# Reading a minibinder's interface with a DUF985 protein

Our target is a DUF985 domain-containing protein from Plectus sambesii, possibly just one domain of it. The site is made mostly of loops and strands, and a 79-residue helical minibinder faces it with its first and fourth helices.

Here is the target: MATYLPKNAEALELYKKLQLAAHPECTGWFVEVYRSSLPVLRSEETRTALSSIHFLHDGARPGHWRELKSDELFVWQQGSSLQISIISPDGHLKELVIGNILTDSRAHEYQVAMPANHVFASRVLDSSSYTLTACVVAPAWTMDDFKSCDEAEMLARFPQHAEVIKSYF

And here is the starting binder: MTYSEERIQRMLDIFEDLLEEFRADDKLSNDPELSELAKKAQELADKIKEAGLKNVNPEDLQKFRYYLFQFLMKLQQAR

Predicted structure:
């Protein structure tokens, strides 16, 4: 029996139907849906074109600050709106909410891209709920491209955004 | 980056959950690639537990993260 399960009933149903597993590096649950065989070049390195997952975001726990050497796109599918905070390498903060723009006035878009080498964090706006997204990564996701960023590192890199940074820890 | 004891313990818990699934299904446990990944991840999990969560060797943790993720991904594909 899995130790970390969604407490929200609808989220638990999605967990079971989509055969999700706890994400080792983040809060939430996921399954890989697709990984391309098409080769592409990133700088001088040969990679594959893209990968995608179902990602079930946990309303009870924010997504930790993280960085990826590929572009990542979140596409809202269902559930609560999701807040995303993104900091560019040169320190520019961008915040937005994805969700159903017809039913939640806080939601501005259905999708958000986190460009390569930006750090980002996320939060389900209804803490008792969940958010389901598709997450597409291009070139395809690898552990070598991924970095989880702790509070001390984030504050050292972006002291001008301390309040936003701390809000996700 | 330093991983907290809580995060390391969570990764160990995830691995144990995956192992339960792996061992309960002959199709999974008879898969040679899954078996090799489980073995490699288990060896590193054992080193981490022996060292204690406050004293984890960073190289062992990085290898554990790699093999854990590979085991998880391959197990999901084999379902």
């Amino acid at each position: 029996m899995a130790t970390y399960l969604p407490k929200n009933a609808e989220a638990l149903e999605l967990y079971k139907k989509l055969q999700l597993a706890a994400h080792p590096e983040c809060t939430g649950w996921f399954v890989e849906v697709y990984r391309s065989s098409l080769p592409v070049l990133r700088s001088e390195e040969t990679r594959t074109a893209l990968s995608s997952i179902h990602f079930l975001h946990d309303g009870a726990r924010p997504g930790h600050w993280r960085e990826l050497k590929s572009d990542e796109l979140f596409v809202w599918q269902q559930g609560s709106s999701l807040q995303i905070s993104i900091i560019s390498p040169d320190g520019h903060l961008k915040e937005l909410v994805i969700g159903n723009i017809l039913t939640d006035s806080r939601a501005h878009e259905y999708q958000v891209a986190m460009p390569a080498n930006h750090v980002f964090a996320s939060r389900v706006l209804d803490s008792s709920s969940y958010t389901l997204t598709a997450c597409v990564v291009a070139p395809a996701w690898t552990m070598d491209d991924f970095k989880s960023c702790d509070e001390a590192e984030m504050l050292a890199r972006f002291p001008q955004h301390a309040e936003v940074i701390k809000s996700y820890f | 980056m330093t991983y907290s004891e809580e995060r390391i313990q969570r990764m160990l818990d995830i691995f144990e959950d995956l192992l339960e699934e792996f061992r309960a299904d002959d199709k999974l446990s008879n898969d040679p690639e899954l078996s090799e990944l489980a073995k490699k991840a288990q060896e590193l999990a054992d080193k981490i537990k022996e060292a204690g969560l406050k004293n984890v060797n960073p190289e062992d943790l990085q290898k554990f993260r790699y093999y854990l993720f590979q085991f998880l991904m391959k197990l999901q594909q084999a379902r």

Nobody has measured binding here; every structure and outcome comes from computer prediction. Each variant makes a few swaps in the binder and is compared with the current lead, initially the starting design.

## Along the fourth helix

We begin with L to V at position 68, M to S at 73 and R to Q at 79, which the prediction calls a setback. The shorter side chains at 68 and 73 lose touch with target P24, F30 and E32, and Q79 gives up a hydrogen bond to the target's Q19 backbone. Reach seems to matter.

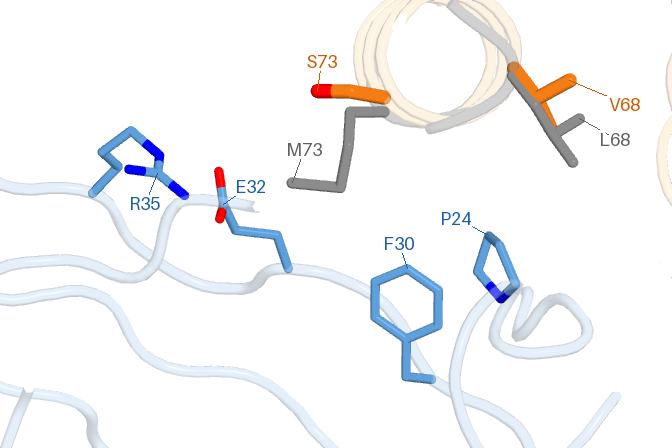
The swaps L to V at 68 and M to S at 73 near target P24, F30 and E32, with old side chains gray, new ones orange and target residues blue. Here and below, any dashes link polar atoms that lie close in one sampled model; some don't hold up in repeat predictions, and the text doesn't count them.

For L to N at position 72 with Q to Y at 76, the predicted effect on binding is strongly unfavorable. Binder L72 had covered target A21, P24 and F30, a greasy patch that probably suits asparagine poorly. But the model cannot place this variant reliably, so we cannot inspect its contacts.

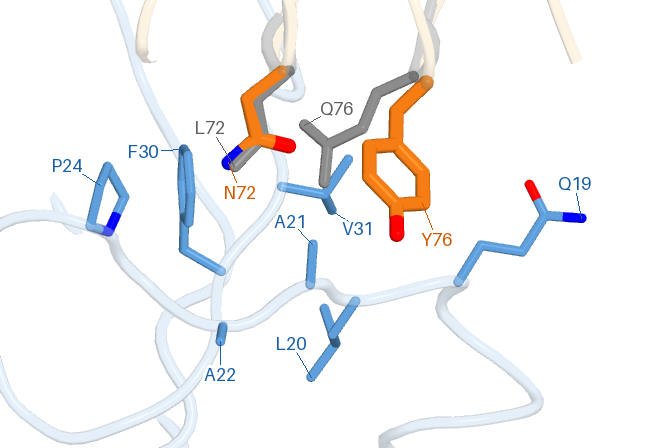
L to N at 72 and Q to Y at 76, near target A21, P24, F30 and V31.

With M to Q at position 1, R to Y at 65 and Q to N at 77, modelled recognition of the target is far poorer. Binder Y65 still hydrogen-bonds to target E25, but cannot make arginine's salt bridge. The missing charge is one suspect.

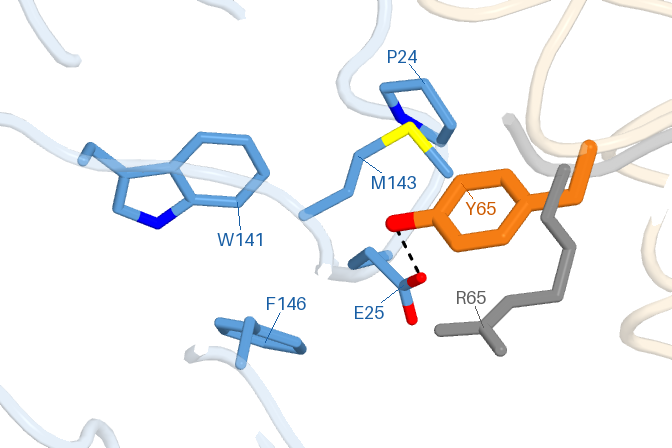
R to Y at 65, near target P24, E25 and M143.

Swapping D to E at position 17, L to T at 68 and F to Y at 69 appears to impair predicted binding severely. Binder E17 loses aspartate's hydrogen bonds to target T3, and T68 leaves target P24. Since Y69 keeps phenylalanine's neighbors, the other swaps look more suspicious.

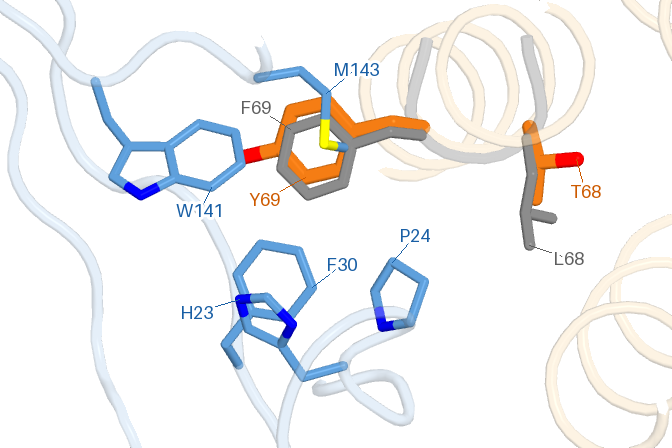
F to Y at 69 and L to T at 68, near target P24, F30, W141 and M143.

## Around target P24 and E25

Now take M to Q at position 1, I to V at 14 and F to Y at 69. This form is predicted to perform better and becomes the current lead, carrying all three swaps forward. Binder Y69 leaves target F30 and hydrogen-bonds to E25, while V14 meets target P24 instead of A22; Q1 has no steady contact. A ring with a hydroxyl plausibly suits this partly polar spot, though we cannot divide the credit.

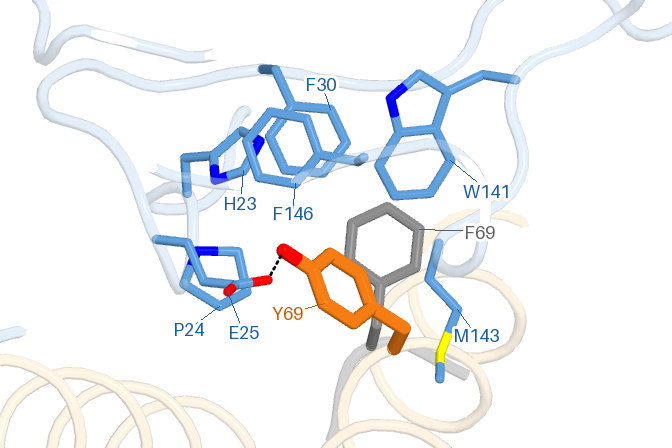
F to Y at 69, near target H23, P24, E25, W141 and M143.

If the binder acquires R to Q at position 65 and Q to F at 77, we expect a much less stable complex. In the current lead, R65 forms a salt bridge with target E25 and hydrogen-bonds to the backbone of target M143 and F146. Glutamine keeps a hydrogen bond to E25 but loses the bridge and the backbone bonds. Binder F77 finds no steady partner.

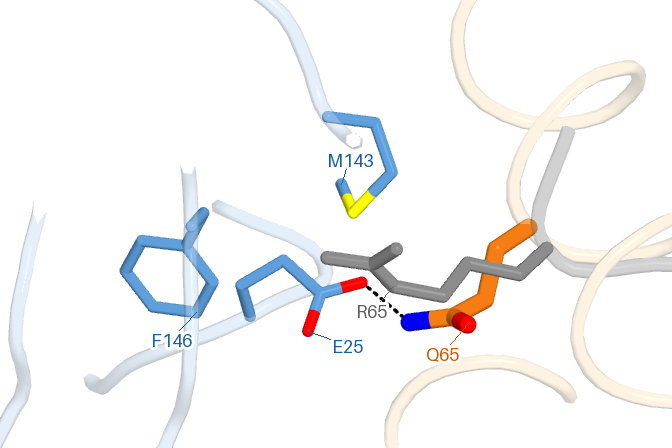
R to Q at 65, near target E25, M143 and F146.

Y to F at position 3 with R to D at 65 is likely a major setback in the model. Binder F3 lacks the hydroxyl that bonded to target E25, and D65 puts a negative charge beside that same glutamate. Repulsion is a reasonable explanation.

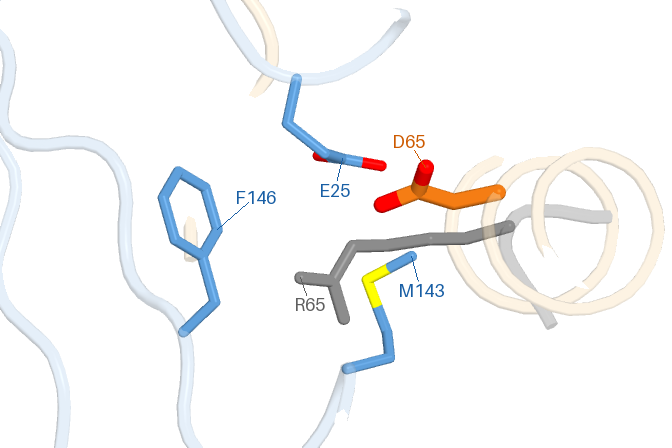
R to D at 65, near target E25, M143 and F146.

## Where the first helix meets the loops

The computed effect of R to I at position 7 with V to G at 14 is unfavorable. Isoleucine cannot make arginine's hydrogen bonds to target S148 and C149. Glycine leaves target P24 untouched, and it also tends to loosen helices.

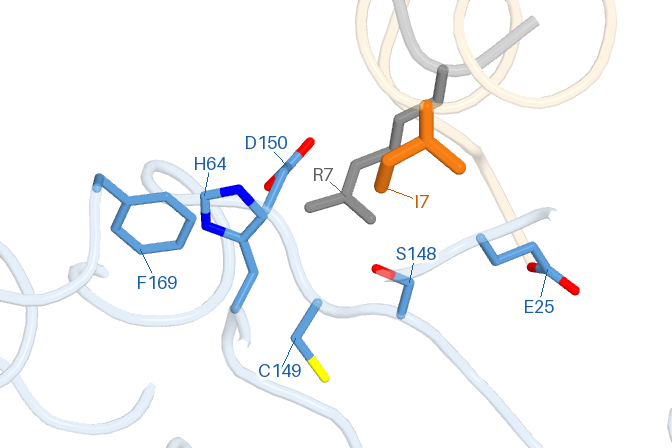
R to I at 7, near target E25, S148, C149 and D150.

With M to A at position 11, L to Y at 68 and R to Q at 79, predicted recognition falls far below the current lead's. Binder M11 lay against target P24 and E25, whereas alanine only grazes P24. Binder Y68 still reaches that proline, but Q79 drifts off target Q19. Lost nonpolar cover may contribute.

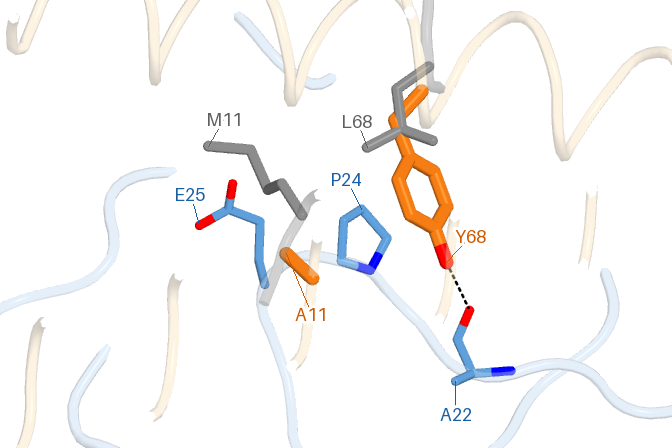
M to A at 11 and L to Y at 68, near target A22, P24 and E25.

R to Y at position 7, R to V at 10 and Q to Y at 77 appear to weaken modelled binding greatly. Binder Y7 abandons target S148 for H64, and V10 loses target P24, E25 and C26. A new hydrogen bond from binder Y77 to target E32 apparently cannot compensate.

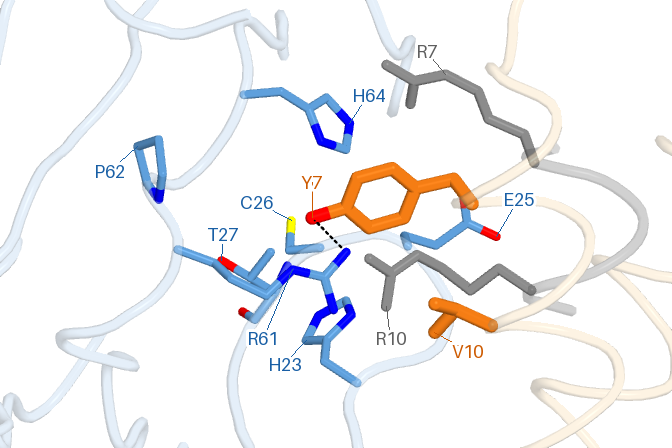
R to Y at 7 and R to V at 10, near target E25, C26, R61 and H64.

The form with Y to H at position 3 and R to G at 79 is predicted to perform on a par with the current lead, which we keep. Binder H3 trades a hydrogen bond to target E25 for contact with F169, and G79 only brushes target Q19. Binder R7 also loses its bonds to target S148 and C149, so these contacts all look negotiable.

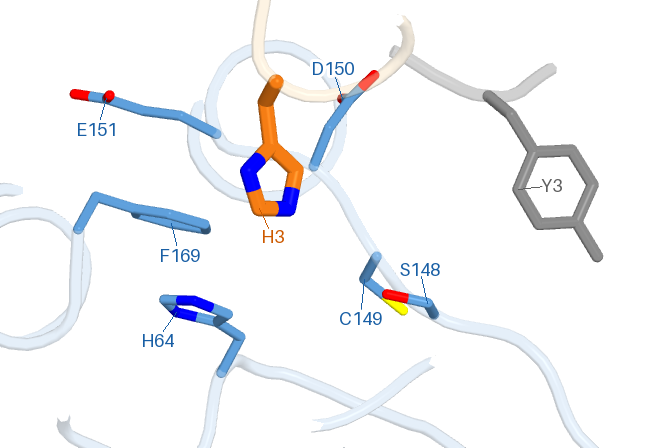
Y to H at 3, with the old binder laid onto the new pose, near target H64, S148 and F169.

## Both helices at the P24 loop

Given V to T at position 14 and Y to F at 69, the complex is expected to be far less stable. Both positions lose target P24, as do binder R10 and M11, and F69 has no hydroxyl for target E25. This supports the earlier valine and tyrosine swaps as a pair without separating them.

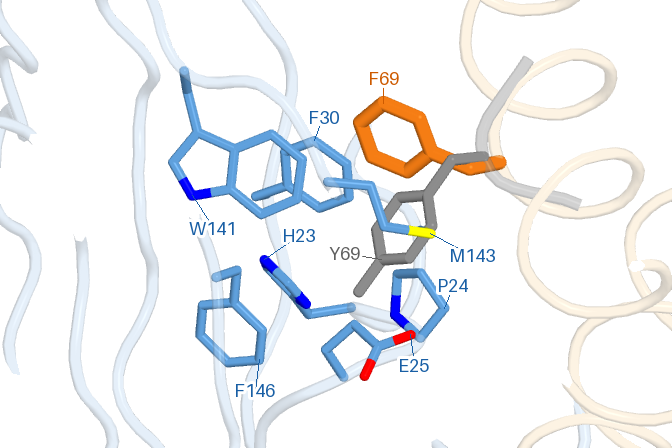
Y to F at 69, near target P24, E25, F30, W141 and M143.

R to K at position 7, L to P at 68 and R to Y at 79 likely amount to a large loss in predicted binding. Binder K7 still bonds to target S148, while Y79 loses target Q19. Proline at 68 hardly reaches target P24 and may distort the fourth helix, making it the main suspect.

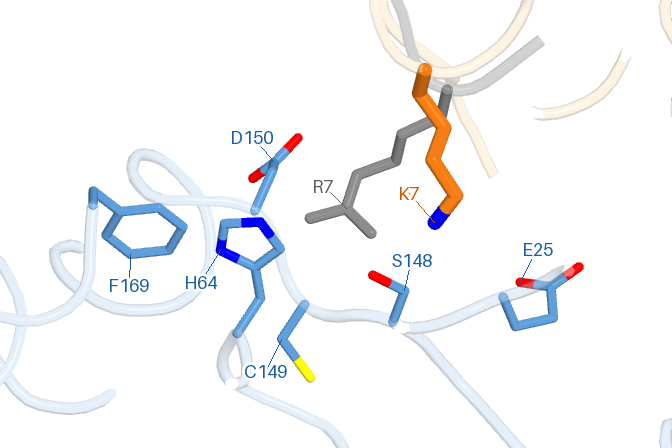
R to K at 7, near target E25, S148 and D150.

For R to Q at position 10 with R to S at 65, the computed effect is strongly unfavorable. Binder Q10 hydrogen-bonds to target H23, C26 and R61, although it leaves P24. Binder S65 loses the salt bridge to target E25 and the backbone bonds. Again, a variant lacking R65 fares badly.

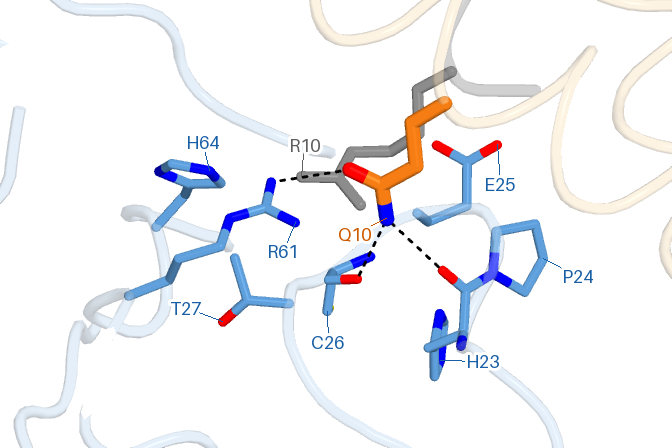
R to Q at 10, near target H23, C26 and R61.

With R to F at position 10, L to K at 44 and Y to K at 66, predicted recognition about equals the current lead's, so nothing is kept. Binder F10 rests against target Y4 and P24, suggesting a ring can replace arginine. Binder K66 adds a salt bridge to target D144 with no net gain for the variant, and K44 makes no steady contact.

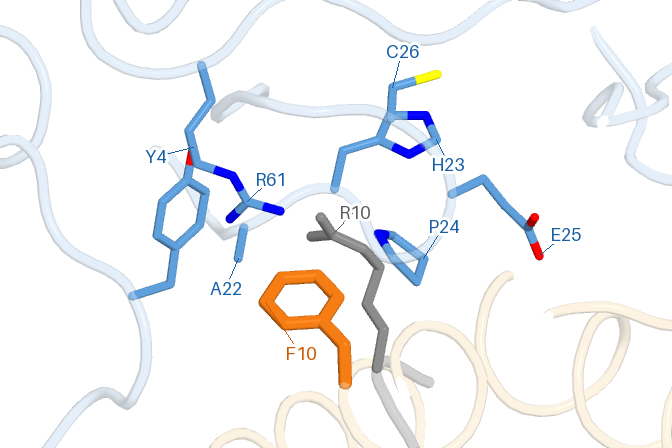
R to F at 10, near target Y4, P24 and R61.

R to H at position 10 with M to F at 73 appears to improve modelled binding, and both swaps enter the current lead. Binder H10 touches target P24 and hydrogen-bonds to the H23 backbone, without putting arginine's charge near target R61. Binder F73 keeps target F30 and W141 and adds E32. Charge relief or aromatic packing could each be responsible.

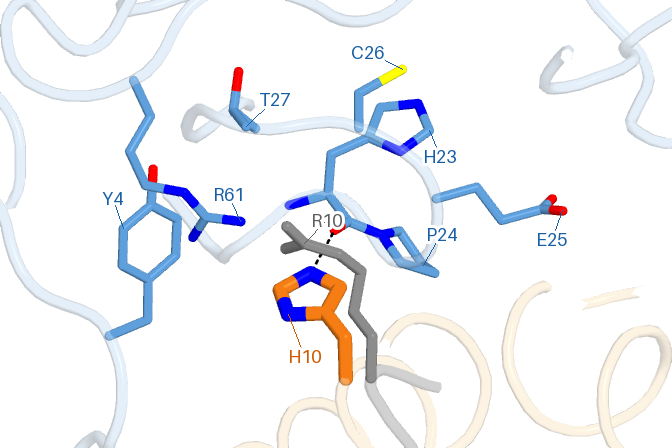
R to H at 10, near target H23, P24 and R61.

## The edges of the site

The form with E to P at position 5 and Q to R at 76 is computed to perform about as well as the current lead, which stays. Binder R76 bonds to the target backbone at Q19 and L20 rather than F30 and E32, apparently an even trade. Position 5 has no steady target contact either way.

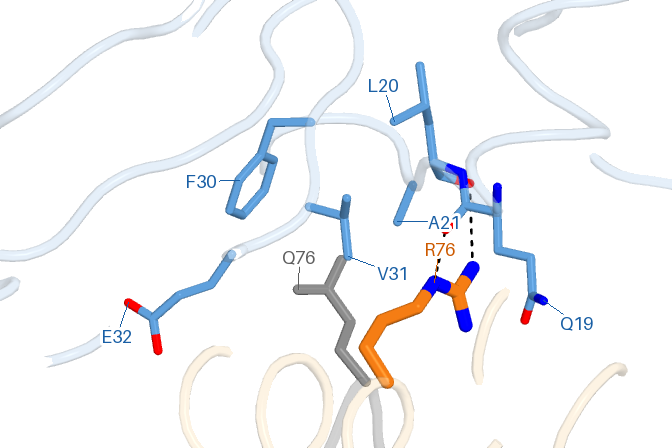
Q to R at 76, near target Q19, L20, F30 and E32.

Should the binder acquire R to K at position 7, V to P at 56 and Y to R at 66, we expect a complex about as stable as before. Binder K7 preserves the bond to target S148, R66 still meets target M143, and P56 lies off the interface. These swaps are not kept, but lysine at 7 seems tolerable.

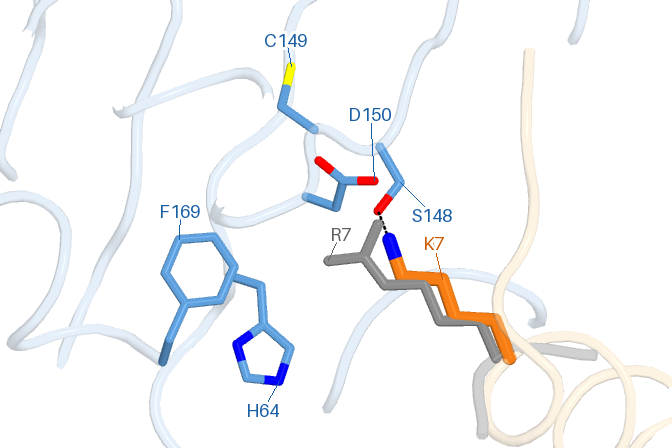
R to K at 7, near target S148, C149 and D150.

## What this target wants

Our best design carries Q1, H10, V14, Y69 and F73. It is predicted to bind far better than the start, with a confidently modelled interface.

Here is its sequence: QTYSEERIQHMLDVFEDLLEEFRADDKLSNDPELSELAKKAQELADKIKEAGLKNVNPEDLQKFRYYLYQFLFKLQQAR

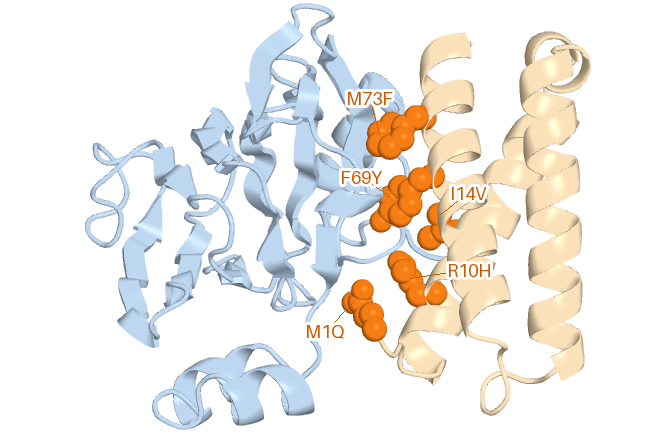
The final complex, with the target pale blue, the binder pale orange and side chains that differ from the start as orange spheres.

Remembering that swaps always came in groups, what do the predictions favor? At the center, they favor arginine at binder position 65 and tyrosine at 69, both engaging target E25 and M143. Around target P24, they favor nonpolar cover from binder M11, V14, L68 and L72, with a ring such as histidine at 10. Phenylalanine at binder position 73 suits target F30 and W141.

Toward the edges, they favor aspartate at binder position 17 for target T3, and long hydrogen-bond donors at 7 and 76. Binder positions 3, 66 and 79 look more forgiving. The predictions argue against replacing binder R65, especially with an acid, against small or polar substitutes for the nonpolar residues around target P24, and against proline at binder position 68.